# Designing an antibody Fv against a Burkholderiaceae DUF3717 domain-containing protein

Target (residues unprefixed): MSTFTIADLEVAINHCLARQPSETNCLPSDASKLGDVYGSMIWAKQDSRSIETLSVDEQAAFIRWRII

Starting Fv (heavy chain H:, light chain L:, each numbered sequentially): VH: EVQLVESGAEVKKPGASVKVSCKASGYTFTDYDMHWVRQAPGQRLEWMGWIMRSYDLIKYSQKFQDRVTITRDTSASTAYMELSSLRSEDTAIYYCARGRFLIYSQLHISLHIILDYWGQGTLVTVSS VL: QSALTQPASVSGSPGQSITISCTGTSSDIGDDSYVSWFQQHPGKAPKLMLYDVSKRASGVSSRFSGSKSGNTASLTISGLQAEDEADYYCSSSTNFEEIVFGGGTKLTVL

All structures and binding effects here come from computation, not measurement.

## The CDR-H3 loop and its neighbours

H:Phe101 hydrogen-bonds through its backbone to target Asp36 and packs against Gly39, Ser40 and Trp43. H:Ile109 contacts Glu10, Ile13 and Tyr38, and H:Ile113 contacts Trp43. Is the mutant with H:p.Phe101Leu, H:p.Ile109Thr and H:p.Ile113Val predicted to bind more tightly than the starting baseline?

No, less tightly, and no reliable pose emerges. Shrinking three hydrophobic side chains probably costs packing, though their effects cannot be separated.

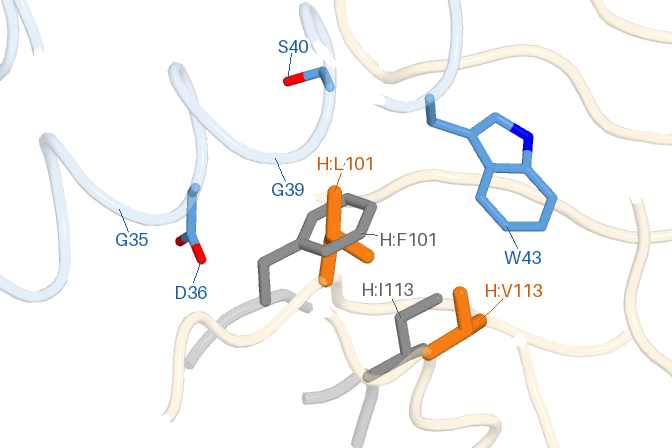
H:p.Phe101Leu and H:p.Ile113Val near Asp36, Ser40 and Trp43, with old side chains gray, new ones orange and target residues blue. Here and below, any dashes link polar atoms that lie close in one sampled model; the text follows the consensus of the predictions, so the two can differ.

H:Leu57 rests on Ala44 and Gln46, while L:Glu98 grazes Trp43. In the model, do H:p.Leu57Met, L:p.Glu98Leu and, over Gly39 and Trp43, H:p.Phe101Ala tighten or loosen the complex?

They loosen it, leaving the pose uncertain. Losing the aromatic ring is a plausible but unisolated cause.

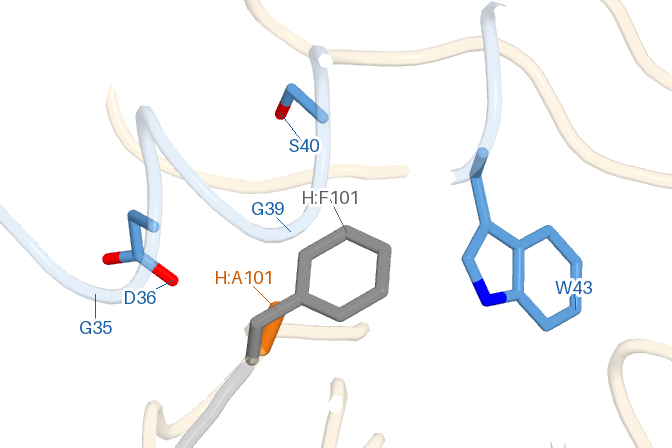
H:p.Phe101Ala laid onto the baseline pose, beside Asp36, Gly39 and Trp43.

H:Arg53 contacts Asp36, hydrogen-bonds to Ser40 and salt-bridges Glu58; H:Ile103 contacts Ile13 and Gly35. Do H:p.Arg53Tyr and H:p.Ile103Val make a weaker or stronger predicted partner?

Apparently neither, so the baseline stays. H:Tyr53 makes no lasting contact and H:Val103 keeps only Gly35. New packing of H:Leu57 on Ser40 and H:Ser105 on Leu17 may compensate.

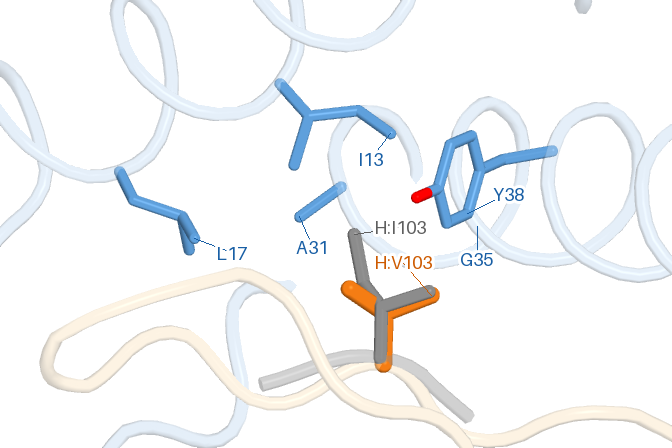
H:p.Ile103Val with Ile13, Leu17 and Gly35.

H:Ser105 brushes Asn14 and Leu17. Is H:p.Ser105Thr expected to bind more tightly than the baseline?

No, less tightly, with no dependable pose. Threonine's branching might disturb the loop, but such faint contacts explain little.

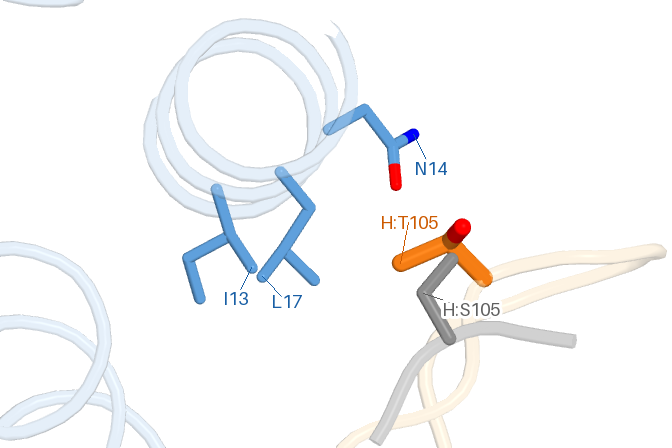
H:p.Ser105Thr beside Ile13, Asn14 and Leu17.

## Around target Trp43 and Asp36

L:Ser93 only just reaches Trp43. Does L:p.Ser93Asp tighten or loosen the modelled complex?

It tightens it and becomes the baseline. L:Asp93 packs against Trp43, and H:Arg53 exchanges its Ser40 hydrogen bond for an Asp36 salt bridge. These gains may outweigh H:Trp47 leaving Trp43 and H:Lys59 approaching the like-charged Lys45.

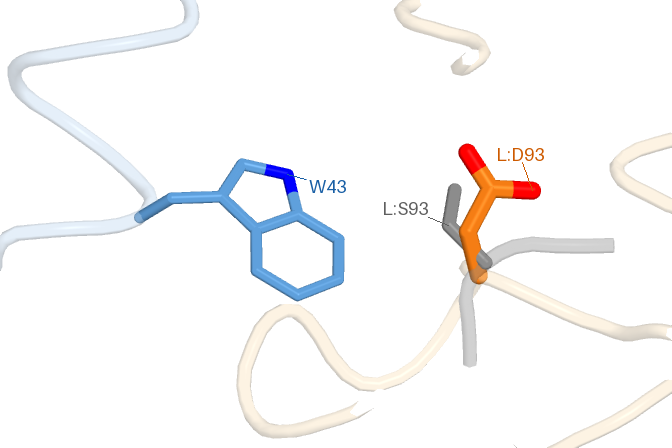
L:p.Ser93Asp next to Trp43.

H:Arg53 now salt-bridges both Asp36 and Glu58. Is H:p.Arg53Tyr alone a weaker or stronger predicted partner?

Weaker, it appears. Tyrosine holds no steady contact, and L:Asp93 loses Trp43. The acidic pair probably favors a positive charge, and this baseline has more to lose there than the starting one.

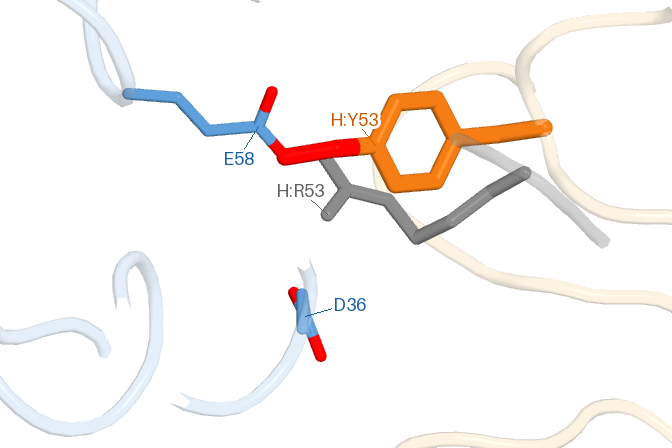
H:p.Arg53Tyr with Asp36 and Glu58.

H:Leu57 contacts Ser40, Ala44 and Gln46; H:Phe101 covers Asp36, Gly39, Ser40 and Trp43; H:Ile109 meets Glu10, Ile13, Asn14 and Tyr38. Is tighter binding predicted with H:p.Leu57Ile, H:p.Phe101Gly and H:p.Ile109Val?

No, binding is far weaker and the pose unresolved. Glycine removes the ring and adds flexibility, making it the likeliest culprit, though the others may contribute.

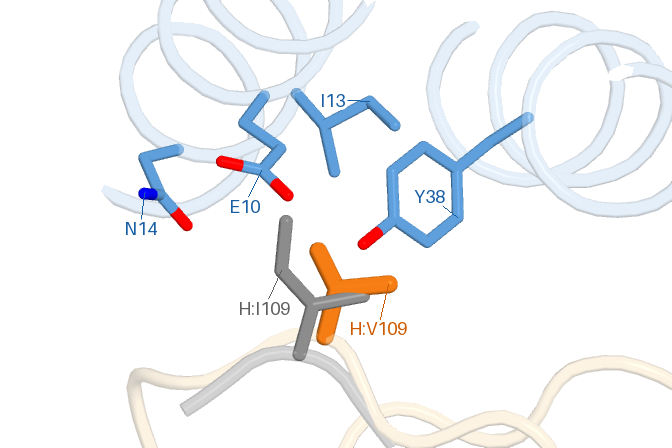
H:p.Ile109Val with Glu10, Ile13, Asn14 and Tyr38.

H:His112 has no persistent target contact. In the model, does H:p.His112Arg tighten or loosen the complex?

It loosens it greatly, and no pose is trustworthy. Contacts do not explain this; histidine may support the loop's shape.

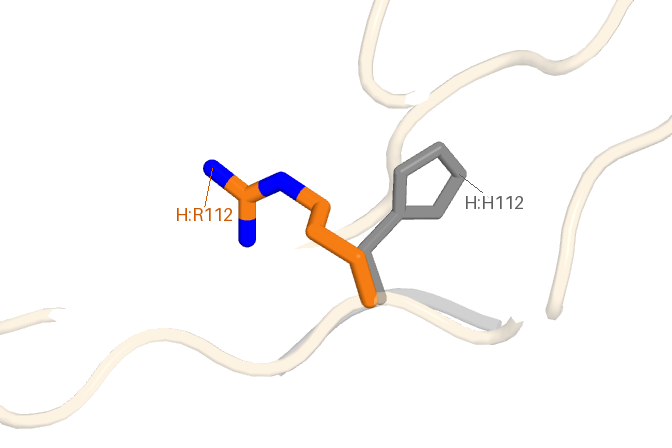
H:p.His112Arg, with no target residue close enough to draw.

H:Ile113 lies against Trp43. Is H:p.Ile113Leu a weaker or stronger predicted partner?

Much weaker, it appears, with no settled pose. Leucine is equally large but branches differently, so exact shape probably matters here.

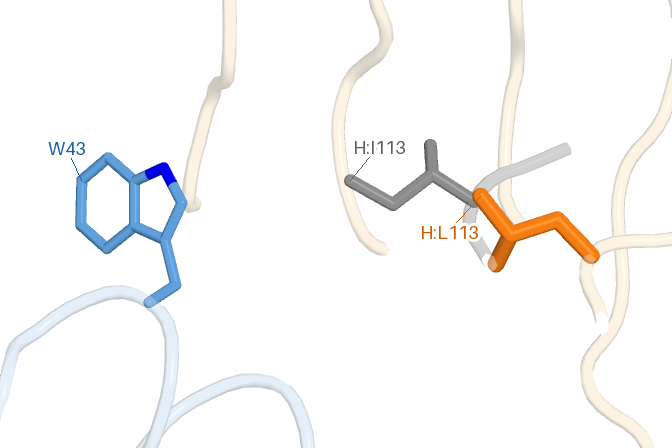
H:p.Ile113Leu beside Trp43.

H:Trp50 also packs against Trp43. Is H:p.Trp50Gln predicted to bind more tightly than the baseline?

Yes, more tightly, and it is carried forward. H:Gln50 merely skims Trp43, but H:Trp47 regains that contact and H:Ile103 reaches Leu27. Removing the bulky ring may let its neighbours settle better.

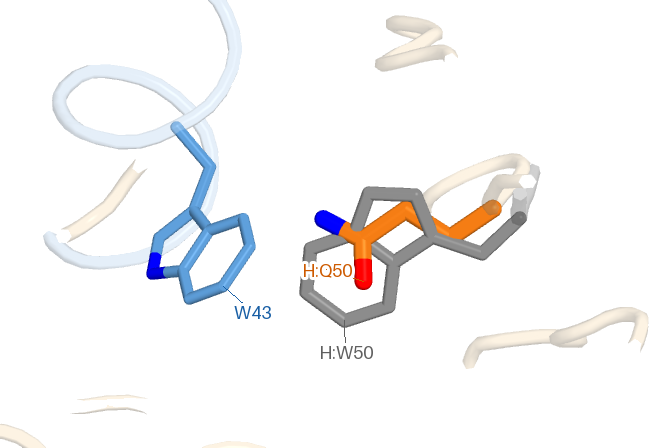
H:p.Trp50Gln beside Trp43.

H:Phe101 still spans Asp36 to Trp43, and L:Glu98 grazes Trp43. Do H:p.Phe101Leu and L:p.Glu98Lys tighten or loosen the modelled complex?

They loosen it markedly. The pose shifts: H:Leu101 only brushes Gly35 and Asp36, L:Lys98 has no steady contact, and H:Arg53 loses its Glu58 salt bridge. Leucine may cover the helix poorly, but the charge reversal could also matter.

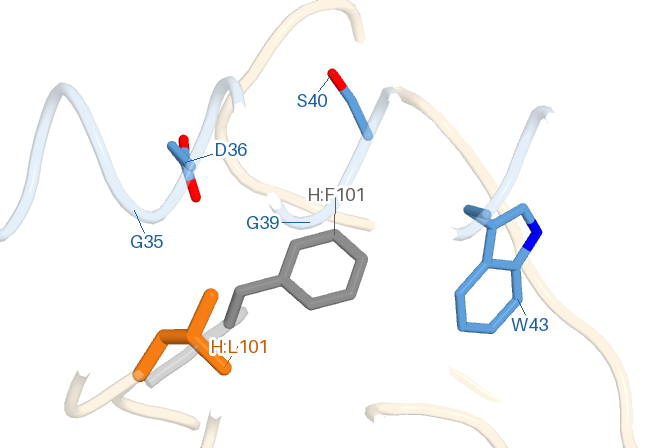
H:p.Phe101Leu with Gly35, Asp36, Gly39 and Trp43.

## CDR-H2 and the adjoining loops

H:Arg53 pairs with Asp36 and Glu58, and H:Ile109 sits against Glu10, Ile13, Asn14 and Tyr38. Do H:p.Arg53Thr and H:p.Ile109Phe make a weaker or stronger predicted partner?

Far weaker, it appears, without a credible pose. The unreplaced positive charge, crowding by phenylalanine, or both could be responsible.

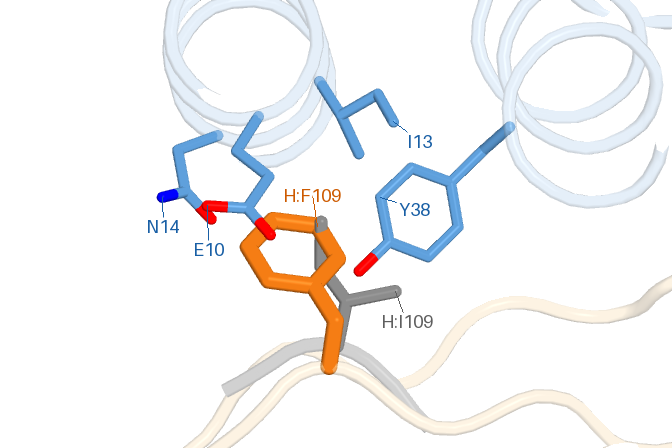
H:p.Ile109Phe with Glu10, Ile13, Asn14 and Tyr38.

H:Asp33 makes no steady contact, H:Tyr55 rests on Thr53, and L:Glu98 skims Trp43. Is tighter binding predicted with H:p.Asp33Asn, H:p.Tyr55Phe and L:p.Glu98Gln?

Yes, and all three join the baseline. Their own contacts are unchanged, but H:Arg53 adds a salt bridge to Asp57 and H:Ser54 hydrogen-bonds to Glu58. Removing negative charge may suit this acidic surface, though no mutation can be credited alone.

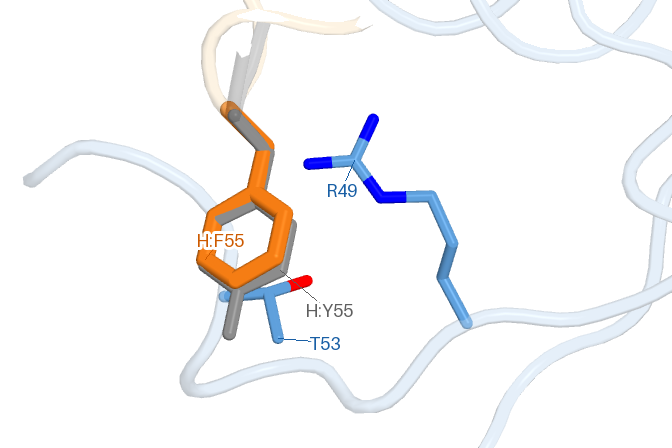
H:p.Tyr55Phe with Arg49 and Thr53.

H:Met52 contacts Ser40 and Trp43, while H:Arg53 salt-bridges Asp36, Asp57 and Glu58. In the model, do H:p.Met52Arg and H:p.Arg53Thr tighten or loosen the complex?

They tighten it, and both are kept. H:Arg52 packs on Ser40 and takes over the Asp36 and Glu58 salt bridges, while H:Thr53 has no lasting contact. H:Asn33 hydrogen-bonds to Ser40, and H:Phe55 moves from Thr53 toward Val37 and Arg49. The charge seems better placed at H:52.

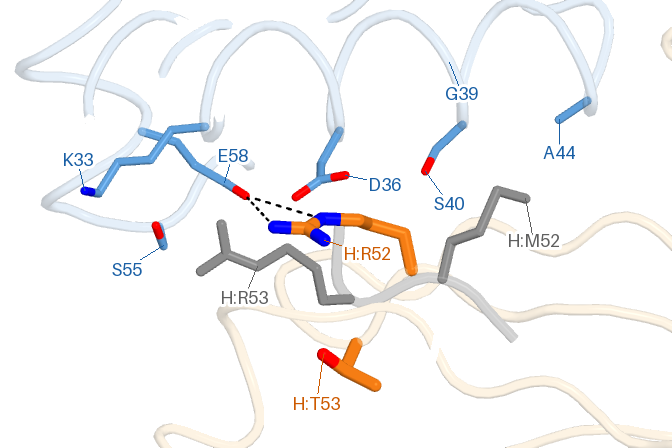
H:p.Met52Arg and H:p.Arg53Thr with Asp36, Ser40 and Glu58.

H:Phe55 now nestles among Val37, Arg49, Leu54 and Glu58. Is H:p.Phe55Tyr a weaker or stronger predicted partner?

Weaker, it appears. H:Tyr55 contacts only Arg49 and Thr53, and H:Arg52 loses its Asp36 salt bridge. The hydroxyl probably keeps the ring out of a partly hydrophobic niche.

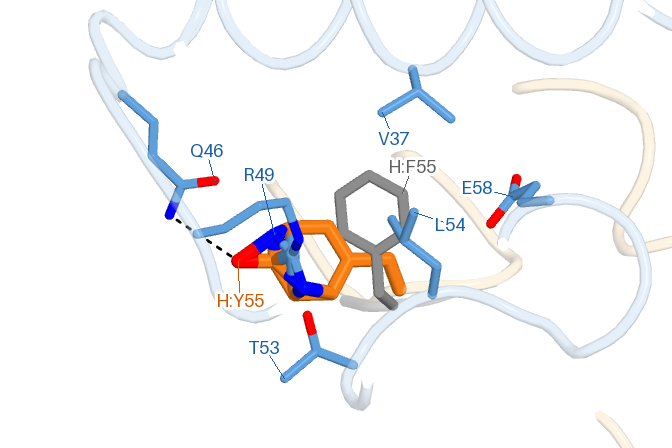
H:p.Phe55Tyr with Val37, Arg49, Thr53 and Leu54.

H:Phe55 occupies that niche, and L:Phe96 packs against Ile42 and Trp43. Is tighter binding predicted with H:p.Phe55Arg and L:p.Phe96Met?

No, binding is much weaker and the pose indeterminate. Two aromatic rings go, and arginine would sit near target Arg49; either mutation could be to blame.

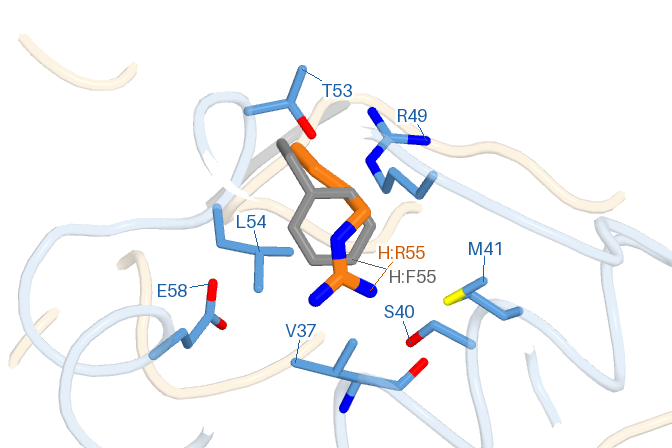
H:p.Phe55Arg laid onto the baseline pose, with Val37, Arg49, Leu54 and Glu58.

H:Phe101 hydrogen-bonds to Asp36 and covers Gly39, Ser40 and Trp43; H:Ile109 contacts Glu10, Ile13 and Tyr38. Do H:p.Phe101Trp and H:p.Ile109Val tighten or loosen the modelled complex?

They loosen it greatly. H:Val109 keeps the same partners, but H:Trp101 loses Ser40, and H:Leu111 leaves Gly39 and Ile42. The larger ring may displace its neighbour, though valine's share is unknown.

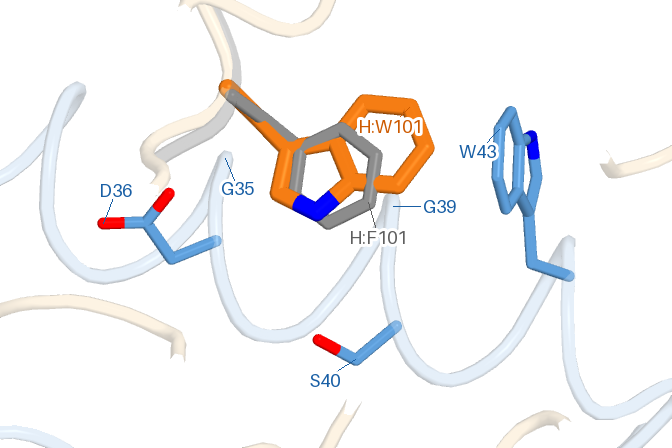
H:p.Phe101Trp with Asp36, Gly39, Ser40 and Trp43.

## What this target wants

The best design carries H:p.Asp33Asn, H:p.Trp50Gln, H:p.Met52Arg, H:p.Arg53Thr, H:p.Tyr55Phe, L:p.Ser93Asp and L:p.Glu98Gln. It is predicted to bind far better than the starting Fv, with a confidently modelled interface.

Its sequence is: VH: EVQLVESGAEVKKPGASVKVSCKASGYTFTDYNMHWVRQAPGQRLEWMGQIRTSFDLIKYSQKFQDRVTITRDTSASTAYMELSSLRSEDTAIYYCARGRFLIYSQLHISLHIILDYWGQGTLVTVSS VL: QSALTQPASVSGSPGQSITISCTGTSSDIGDDSYVSWFQQHPGKAPKLMLYDVSKRASGVSSRFSGSKSGNTASLTISGLQAEDEADYYCSSDTNFEQIVFGGGTKLTVL

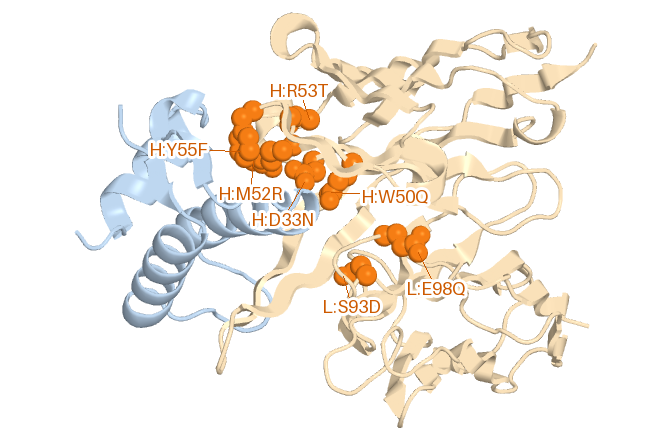
The whole complex, with the target pale blue, the binder pale orange and side chains that differ from the start as orange spheres.

The predictions favor close-fitting hydrophobic side chains along the target helix from Asp36 to Trp43: H:Phe101 over Gly39, H:Leu111 against Tyr38 and Ile42, and H:Ile113 and L:Phe96 against Trp43. H:Ile109 extends this surface to Ile13. Around Trp43, they also prefer aspartate to serine at L:93 and glutamine to tryptophan at H:50.

The acidic Asp36 and Glu58 favor an arginine, apparently best at H:52, supported by hydrogen bonds from H:Asn33 to Ser40 and H:Ser54 to Glu58. The neighbouring Val37 and Leu54 niche prefers phenylalanine to tyrosine at H:55.

The predictions discourage leaving the acidic pair without a positive partner, and even modest CDR-H3 changes such as H:p.Ser105Thr or H:p.Ile113Leu. H:His112 resists arginine despite having no steady target contact. Every mutant replacing H:Phe101 or H:Ile109 fares worse, although always alongside other mutations.